A tyrosine on a loop, flanked by an arginine and a glutamate, lay at the center of the site studied here. The target was a bacterial CGGC domain-containing protein, and the binder was a nanobody. All structures and changes in binding described below were predicted, not measured.

Target sequence: MAKIGLMRCEKNEVRCPLTGCLNSLKNVEQGFDRYEDAELVGVFTCRCPGEDAVDLAKILKSKGAEVIHWCTCAFARREDGKWVLGGGFCDHLDAILERVSREVQIPCVKGTAHLPQGYRPEVFE

Starting nanobody: QLQLVESGGGLVQAGGSMRLSCAASRNINSYVVGWHRQAPGKQRELVAKIGKGRSHYADSVKGRFTISRDNTKNTVYLQMNSLKVEDTAVYYCAAFYFKTPREYWGQGTQVTVSS

Backbone model:
């Protein structure tokens, strides 16, 4: 049972209820297809430019998270009905994930639902 | 480092059967191991995966494919029965240990199902 922390972007917080992310986690699909089973520990919102991300990840870890996934919309966009890499909500995502994984000592994974074609989630550890 | 080598692919007629093997270079008892496939021009898709005691299957292969593991040989198998032309793809073995969500991939083995 993988214990998952979820980090979503503030720029989509008002309009996105995370249904795709949560369904993908429940069904162990898309960014979660590597797990036998998965359980959501909690969800936090990353506020630009991510100054609090380390602290939020520490809280997720303290609540039992073993890995943190960042939502696909942070680094990918919908274009002509398809999801493609680039143009996501977060200009600083890789730097944030590098810092969080290093400082919190928890794996960070780029991707949840709606993975672009051919993309396998990048892991920071 | 963990290395994965697929074998058992080839040409088979529709309705036939084939068994794929994924040999690991070291102990994989704690890993989730999966078979993925990619047909030309299509997205790579999960076919089946097996953990410590649970198996998961894509809807398109349920009842026809069976995943199993032999931990004494560090090997995972995919038994494919009632094969269809749409099962034609390169089949990849992948392994994951959930505490470090790094993925290990094999080089793939071609399965071609002729009508």
């Amino acid at each position: 049972m993988a214990k998952i922390g979820l980090m979503r972007c503030e720029k989509n917080e008002v309009r996105c209820p995370l249904t795709g992310c949560l369904n993908s986690l429940k069904n162990v699909e898309q960014g979660f297809d590597r797990y036998e089973d998965a359980e959501l520990v909690g969800v936090f919102t990353c506020r630009c430019p991510g100054e609090d991300a380390v602290d939020l990840a520490k809280i997720l870890k303290s609540k039992g998270a073993e890995v943190i996934h960042w939502c696909t919309c942070a680094f990918a966009r919908r274009e002509d009905g398809k999801w493609v890499l680039g143009g996501g909500f977060c200009d600083h995502l890789d730097a944030i994930l590098e810092r969080v994984s290093r400082e919190v000592q928890i794996p960070c994974v780029k991707g949840t639902a709606h993975l672009p074609q051919g993309y396998r989630p990048e892991v920071f550890e | 480092q963990l290395q994965l080598v697929e074998s058992g692919g080839g040409l088979v007629q529709a309705g036939g059967s084939m068994r794929l093997s994924c040999a690991a270079s070291r102990n994989i008892n704690s890993y989730v191991v999966g078979w993925h496939r990619q047909a030309p021009g299509k997205q790579r898709e999960l076919v089946a995966k097996i953990g410590k005691g649970r198996s998961h299957y894509a809807d398109s292969v349920k009842g026809r494919f069976t995943i199993s593991r032999d931990n004494t040989k560090n090997t995972v198998y995919l038994q494919m029965n009632s094969l269809k032309v749409e099962d034609t793809a390169v089949y990849y073995c992948a392994a994951f240990y959930f505490k470090t969500p790094r993925e290990y991939w094999g080089q793939g083995t071609q399965v071609t199902v002729s009508s």

Numbering runs sequentially along each chain, not by an antibody scheme. In the starting model, the nanobody's three binding loops, CDR1, CDR2 and CDR3, gathered around target Arg34, Tyr35 and Glu36. Each round made substitutions in the parent, meaning the best nanobody so far.

## Round 1: Two arginines

The first variant had tyrosine in place of Arg54 and lysine in place of Arg102. These arginines formed salt bridges with target Asp37 and Glu125, respectively. The variant was predicted to associate far less readily than the parent. It could not be placed reliably on the target, so neither substitution could be singled out.

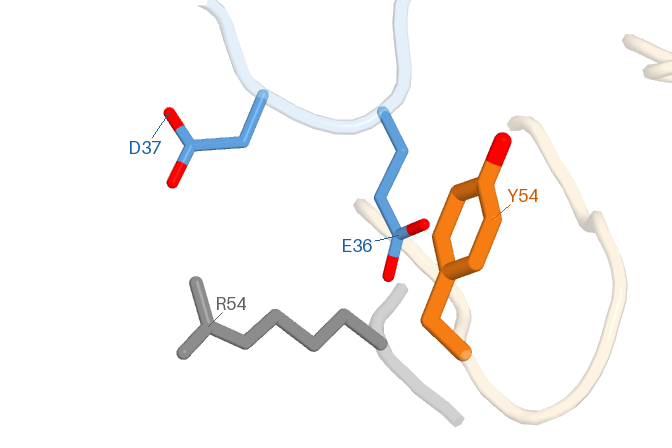
Tyrosine in place of Arg54, with the old side chain gray, the new one orange, and target Glu36 and Asp37 blue. The close-ups each come from a single predicted structure, whose polar contacts are dashed; the text goes by what most predictions agree on, which may be fewer bonds.

## Round 2: A branch and a hydroxyl

Isoleucine went in place of Gly51, which grazed target Glu36, and tyrosine in place of Phe96, which rested against target Arg34 and Tyr35. The predicted change in binding was a large decrease. No dependable complex emerged, though crowding at either position was a plausible cause.

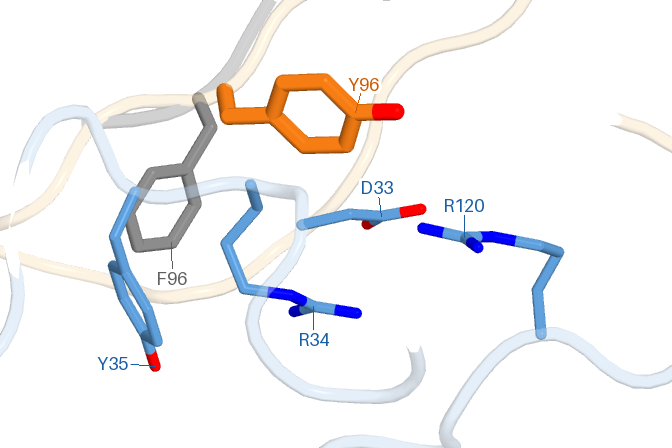
Tyrosine in place of Phe96, near target Arg34 and Tyr35.

## Round 3: Positions 51 and 96 again

Beside the same target loop, asparagine went in place of Gly51 and leucine in place of Phe96. The computed verdict was strongly unfavorable, and the nanobody's position was uncertain. Losing glycine's flexibility or phenylalanine's flat ring might have been responsible.

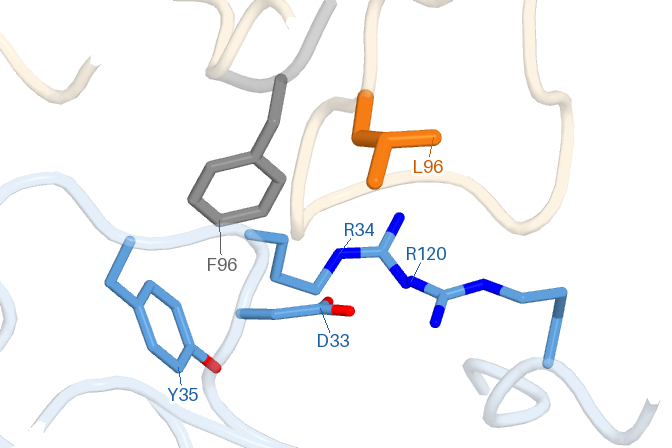
Leucine in place of Phe96, near target Arg34 and Tyr35.

## Round 4: A charge reversal

Lysine went in place of Glu103, a CDR3 residue that lay near target Asp33 and formed salt bridges with target Arg34 and Arg120. This variant was expected to associate much less readily than the parent. Its contacts were unresolved, but a positive charge between two arginines probably turned attraction into repulsion.

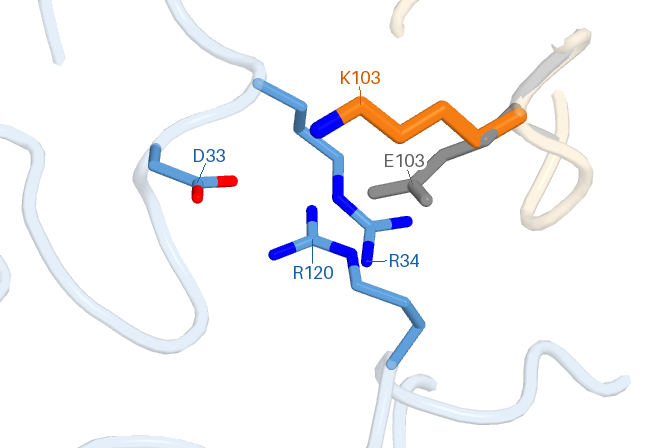
Lysine in place of Glu103, overlaid on the parent's pose beside target Asp33, Arg34 and Arg120.

## Round 5: An alanine and two aspartates

This round put alanine in place of Gly51 and aspartate in place of both His56 and Glu103. Gly51 and His56 met target Glu36, while Glu103 paired with the two target arginines. Predicted binding fell steeply, leaving no trustworthy structure. Asp56 may have repelled target Glu36, Asp103 may have been too short, or Ala51 may not have fitted.

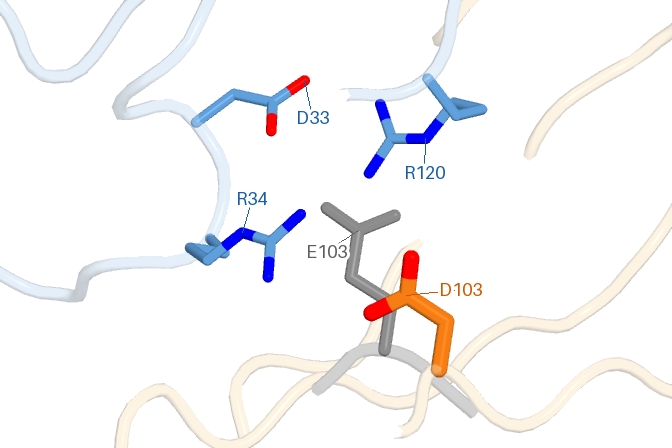
Aspartate in place of Glu103, near target Arg34 and Arg120.

## Round 6: An acid in CDR2

Glutamate went in place of Gly53, which only brushed target Glu36. The modelled verdict was strongly favorable, and the variant became the parent. Glu53 hydrogen-bonded to target Glu36 through its backbone. Since two acids would not attract, the gain more likely came from steadying a flexible stretch of CDR2.

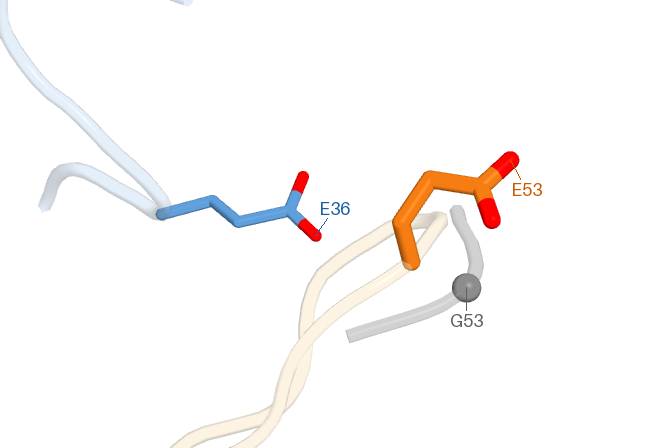
Glutamate in place of Gly53, beside target Glu36.

## Round 7: Two positive charges

Methionine went in place of Lys49, which hydrogen-bonded to the target backbone at Val28, Asp33 and Tyr35, and leucine in place of Arg54, the partner of target Asp37. The variant was predicted to associate far less readily, and no convincing arrangement was found. Methionine cannot donate lysine's hydrogen bonds, a likely cost, although it was not tested alone.

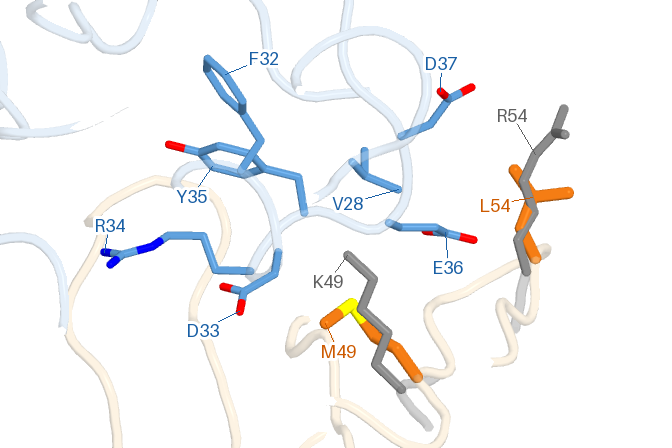
Methionine in place of Lys49 and leucine in place of Arg54, with target Val28, Asp33, Tyr35 and Asp37.

## Round 8: Position 51 alone

The only substitution was tyrosine in place of Gly51, at the edge of target Glu36. The computed change in binding was a large decrease. There were no reliable contacts to inspect, but the result suggested that this position had little room or needed glycine's backbone freedom.

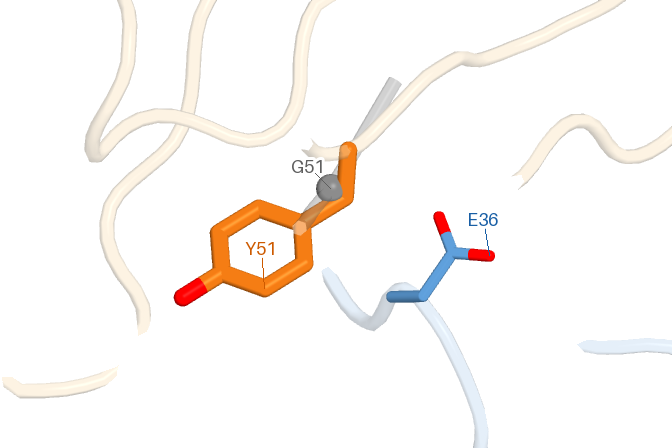
Tyrosine in place of Gly51, beside target Glu36.

## Round 9: Three smaller side chains

Alanine went in place of Val32, leucine in place of Phe96 and threonine in place of Lys99. The first two lay against the target's Tyr35 loop, and Lys99 formed a salt bridge with target Glu66. The predicted verdict was strongly unfavorable, with no settled binding mode. Thinner packing around the target tyrosine was one possible reason.

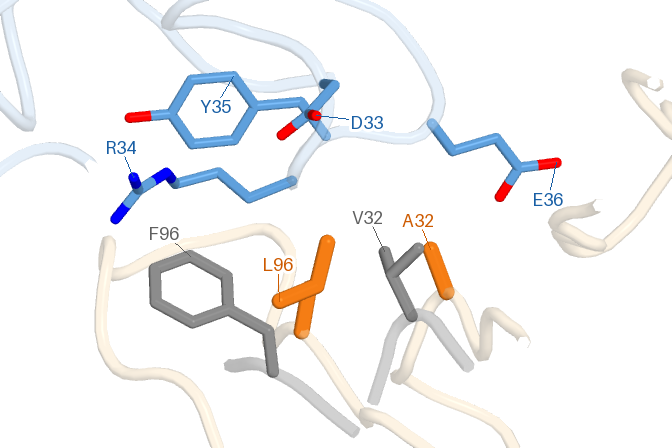
Leucine in place of Phe96 and alanine in place of Val32, near target Arg34, Tyr35 and Glu36.

## Round 10: A serine and a tryptophan

Serine went in place of Lys52, whose backbone bonded to target Glu36, and tryptophan in place of Phe98, which touched target Ala2, Tyr35 and Glu66. The variant was expected to associate less readily than the parent. Ser52 kept the backbone bond and added a hydrogen bond to the same glutamate, while Trp98 lost contact with target Glu66. The larger ring may have fitted less well, or the lysine's charge may have been missed.

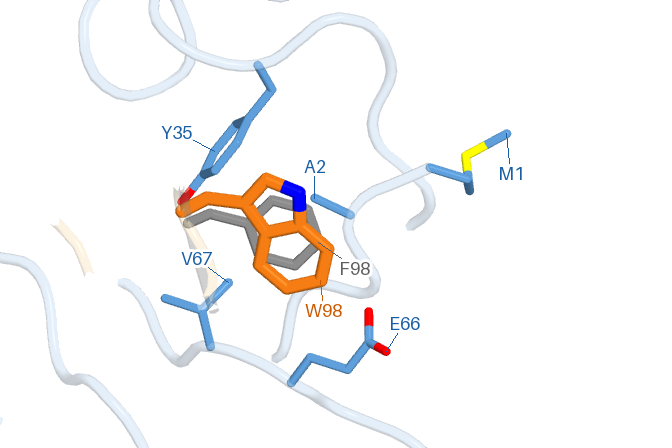
Tryptophan in place of Phe98, near target Ala2, Tyr35 and Glu66.

## Round 11: One substitution in each loop

This variant had isoleucine in place of Asn29 and leucine in place of both Arg54 and Pro101. Asn29 had no steady target contact, Arg54 paired with target Asp37, and Pro101 sat against target Pro107, Val123 and Glu125. Predicted binding rose sharply, and all three substitutions were carried forward.

Ile29 still made no lasting contact. Leu54 kept the backbone bond and packing without the salt bridge, and Leu101 covered target Pro107 and Val123. Elsewhere, nanobody Glu103 gained packing against target Arg34, and nanobody Lys99 lost its salt bridge. Leucine may have suited the nonpolar patch facing position 101, but the contacts did not clearly explain so large a gain.

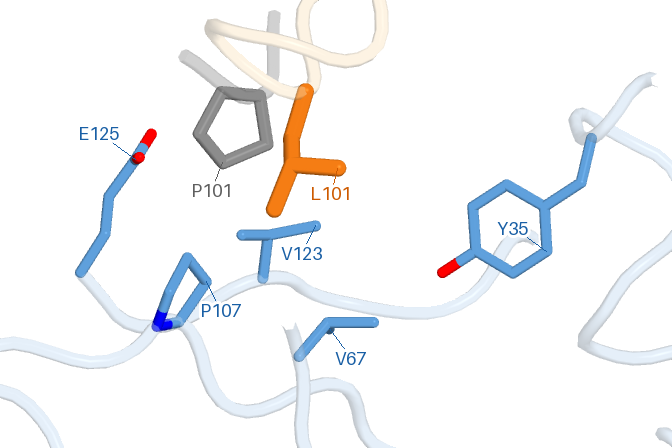
Leucine in place of Pro101, near target Pro107, Val123 and Glu125.

## Round 12: A ring at position 103

Tryptophan went in place of Glu103, the partner of target Arg34 and Arg120. The computed verdict was strongly unfavorable, and the geometry of the complex was left in doubt. An aromatic ring can stack on arginine, but that apparently could not replace the salt bridges.

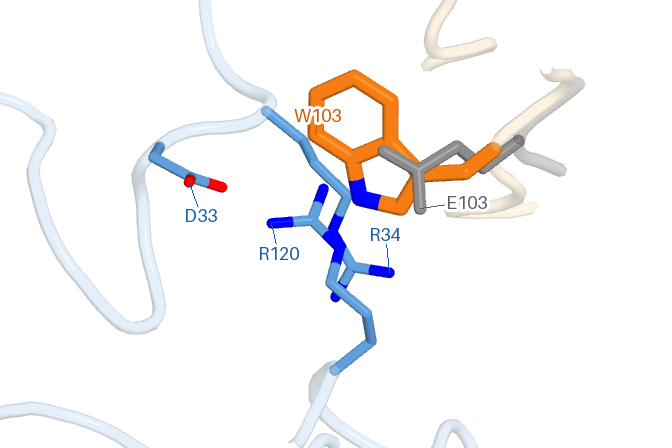
Tryptophan in place of Glu103, overlaid on the parent's pose beside target Arg34 and Arg120.

## Round 13: Around the target tyrosine

Tryptophan went in place of Val32 and asparagine in place of Phe96, both of which leaned on target Tyr35. The variant was predicted to associate much less readily and had no credible fit. Extra bulk at one position or lost nonpolar surface at the other could have disrupted the packing.

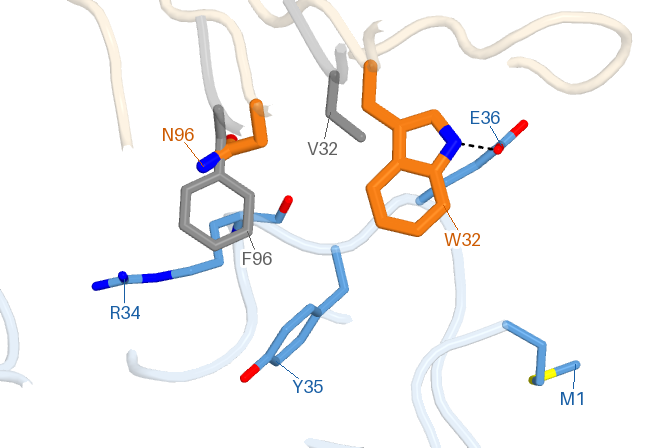
Tryptophan in place of Val32 and asparagine in place of Phe96, near target Arg34, Tyr35 and Glu36.

## Round 14: The two leucines

Lysine went in place of Leu54, which lay along target Glu36 and Asp37, and methionine in place of Leu101, which covered target Pro107 and Val123. The modelled change in binding was an increase, making this the new parent. Lys54 restored the salt bridge to target Asp37, Met101 kept leucine's contacts, and framework Trp105 settled against target Arg120. The charge pair plausibly helped, though methionine's share could not be separated.

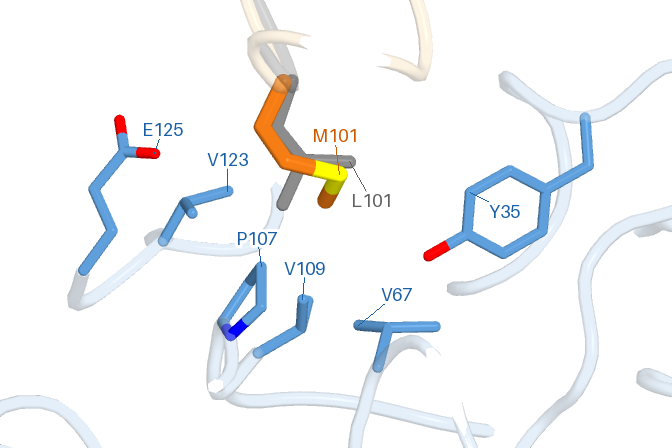
Methionine in place of Leu101, near target Pro107 and Val123.

## Round 15: A glycine and two phenylalanines

Serine went in place of Gly51, tyrosine in place of Phe96 and leucine in place of Phe98. The glycine skimmed target Glu36, both rings touched target Tyr35, and Phe98 also reached target Ala2, Glu66 and Val67. The predicted verdict was strongly unfavorable.

Ser51 hydrogen-bonded to target Glu36, but nanobody residues 52 to 54 lost their backbone bonds to it. Tyr96 left the target tyrosine, and Leu98 touched nothing else. New contacts from nanobody Gln43 and Met101 suggested that the whole interface had shifted.

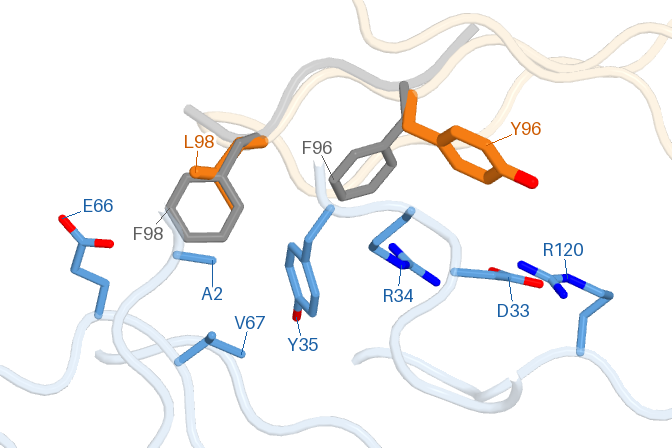
Leucine in place of Phe98 and tyrosine in place of Phe96, near target Ala2, Arg34, Tyr35 and Glu66.

## Round 16: Three aliphatic side chains

Isoleucine went in place of both Val32 and Thr100, and leucine in place of Phe98. Val32 and Phe98 adjoined target Tyr35, while Thr100 scarcely reached target Glu125. The variant was expected to associate far less readily. The isoleucines kept the old contacts, and Leu98 lost target Glu66 and Val67, a modest change that did not account for the size of the drop.

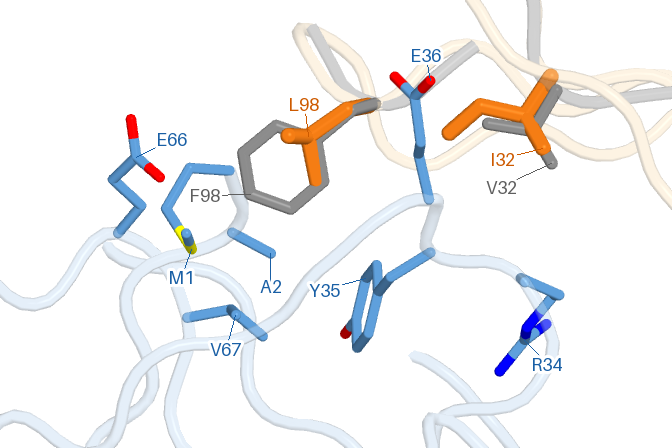
Leucine in place of Phe98 and isoleucine in place of Val32, near target Ala2, Tyr35 and Glu36.

## Round 17: Two leucines and a tyrosine

Leucine went in place of both Val32 and Lys49, and tyrosine in place of Glu103. These residues met the target's central loop through packing, hydrogen bonds and charge, respectively. Computed binding showed a large decrease, with no well-defined complex. Removing two charged anchors together was a likely contributor.

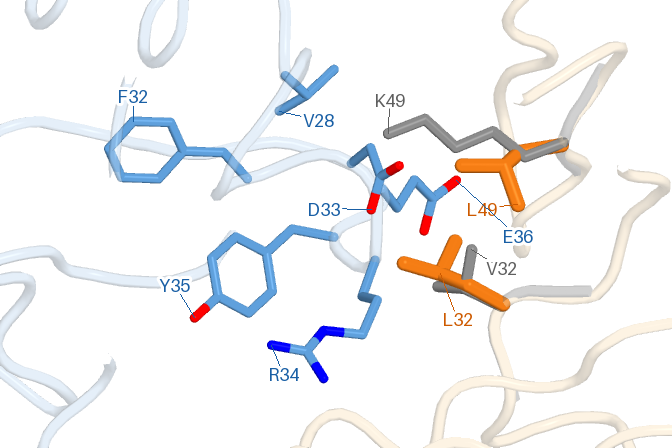
Leucine in place of Lys49 and Val32, overlaid on the parent's pose beside target Val28, Asp33 and Tyr35.

## Round 18: Positions 53 and 98

Aspartate went in place of Glu53, whose backbone bonded to target Glu36, and leucine in place of Phe98, beside target Tyr35. The predicted verdict was neutral, and the parent stayed. Asp53 kept the bond despite bringing its charge near that glutamate, and Leu98 again lost target Glu66 and Val67. Unless the aspartate compensated, leucine was tolerable here, which pointed to the other substitutions in rounds 15 and 16.

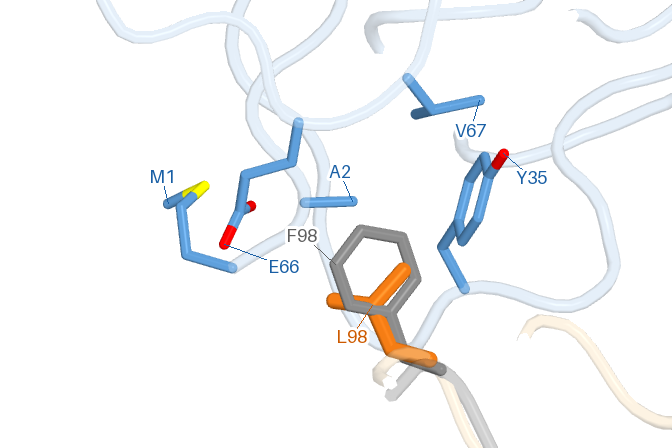
Leucine in place of Phe98, near target Ala2, Tyr35, Glu66 and Val67.

## Round 19: Position 103 in a different parent

Tryptophan again went in place of Glu103, which still bridged target Arg34 and Arg120. The variant was predicted to associate less readily than the parent, a smaller loss than in round 12. This time the complex was resolved, with Trp103 against target Arg34. Both salt bridges were gone, which probably explained the decline.

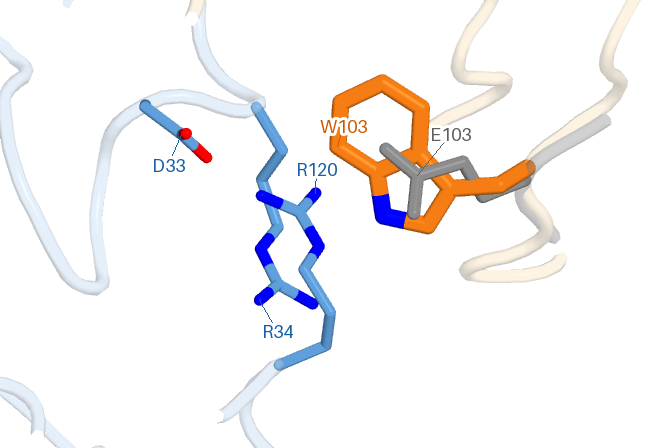
Tryptophan in place of Glu103, near target Asp33, Arg34 and Arg120.

## What the target wants

The best design came from round 14 and was predicted to bind far better than the start. It carried isoleucine in place of Asn29, glutamate in place of Gly53, lysine in place of Arg54 and methionine in place of Pro101.

Final nanobody: QLQLVESGGGLVQAGGSMRLSCAASRNIISYVVGWHRQAPGKQRELVAKIGKEKSHYADSVKGRFTISRDNTKNTVYLQMNSLKVEDTAVYYCAAFYFKTMREYWGQGTQVTVSS

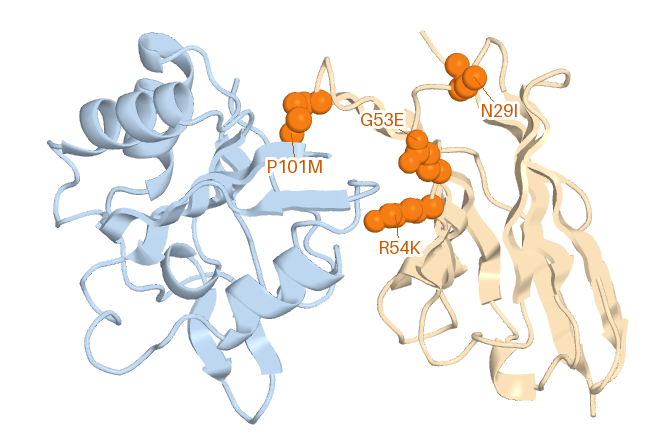
The final complex, with the target pale blue, the nanobody pale orange and the side chains that differ from the start as orange spheres.

The predictions favored a nanobody that held the target's Tyr35 loop from several sides. In CDR2, that meant Lys49 bonding to the target backbone, and the backbone of residues 52 to 54 bonding to target Glu36. Glutamate outperformed glycine at 53, and aspartate appeared acceptable. Lysine at 54 complemented target Asp37, although that salt bridge was dispensable.

In CDR3, the models favored glutamate at 103 facing target Arg34 and Arg120, and a flexible nonpolar residue at 101 over target Pro107 and Val123, though the latter was never tested alone. Nanobody Val32, Phe96 and Phe98 supplied the packing around target Tyr35, with some apparent room for leucine at 98.

The clearest things to avoid were lysine or tryptophan at 103 and bulk at 51. Every variant that altered Val32, Lys49, Gly51 or Phe96 was also predicted to bind far worse. Most of those substitutions came in combination, so the cautious choice is to keep all four residues.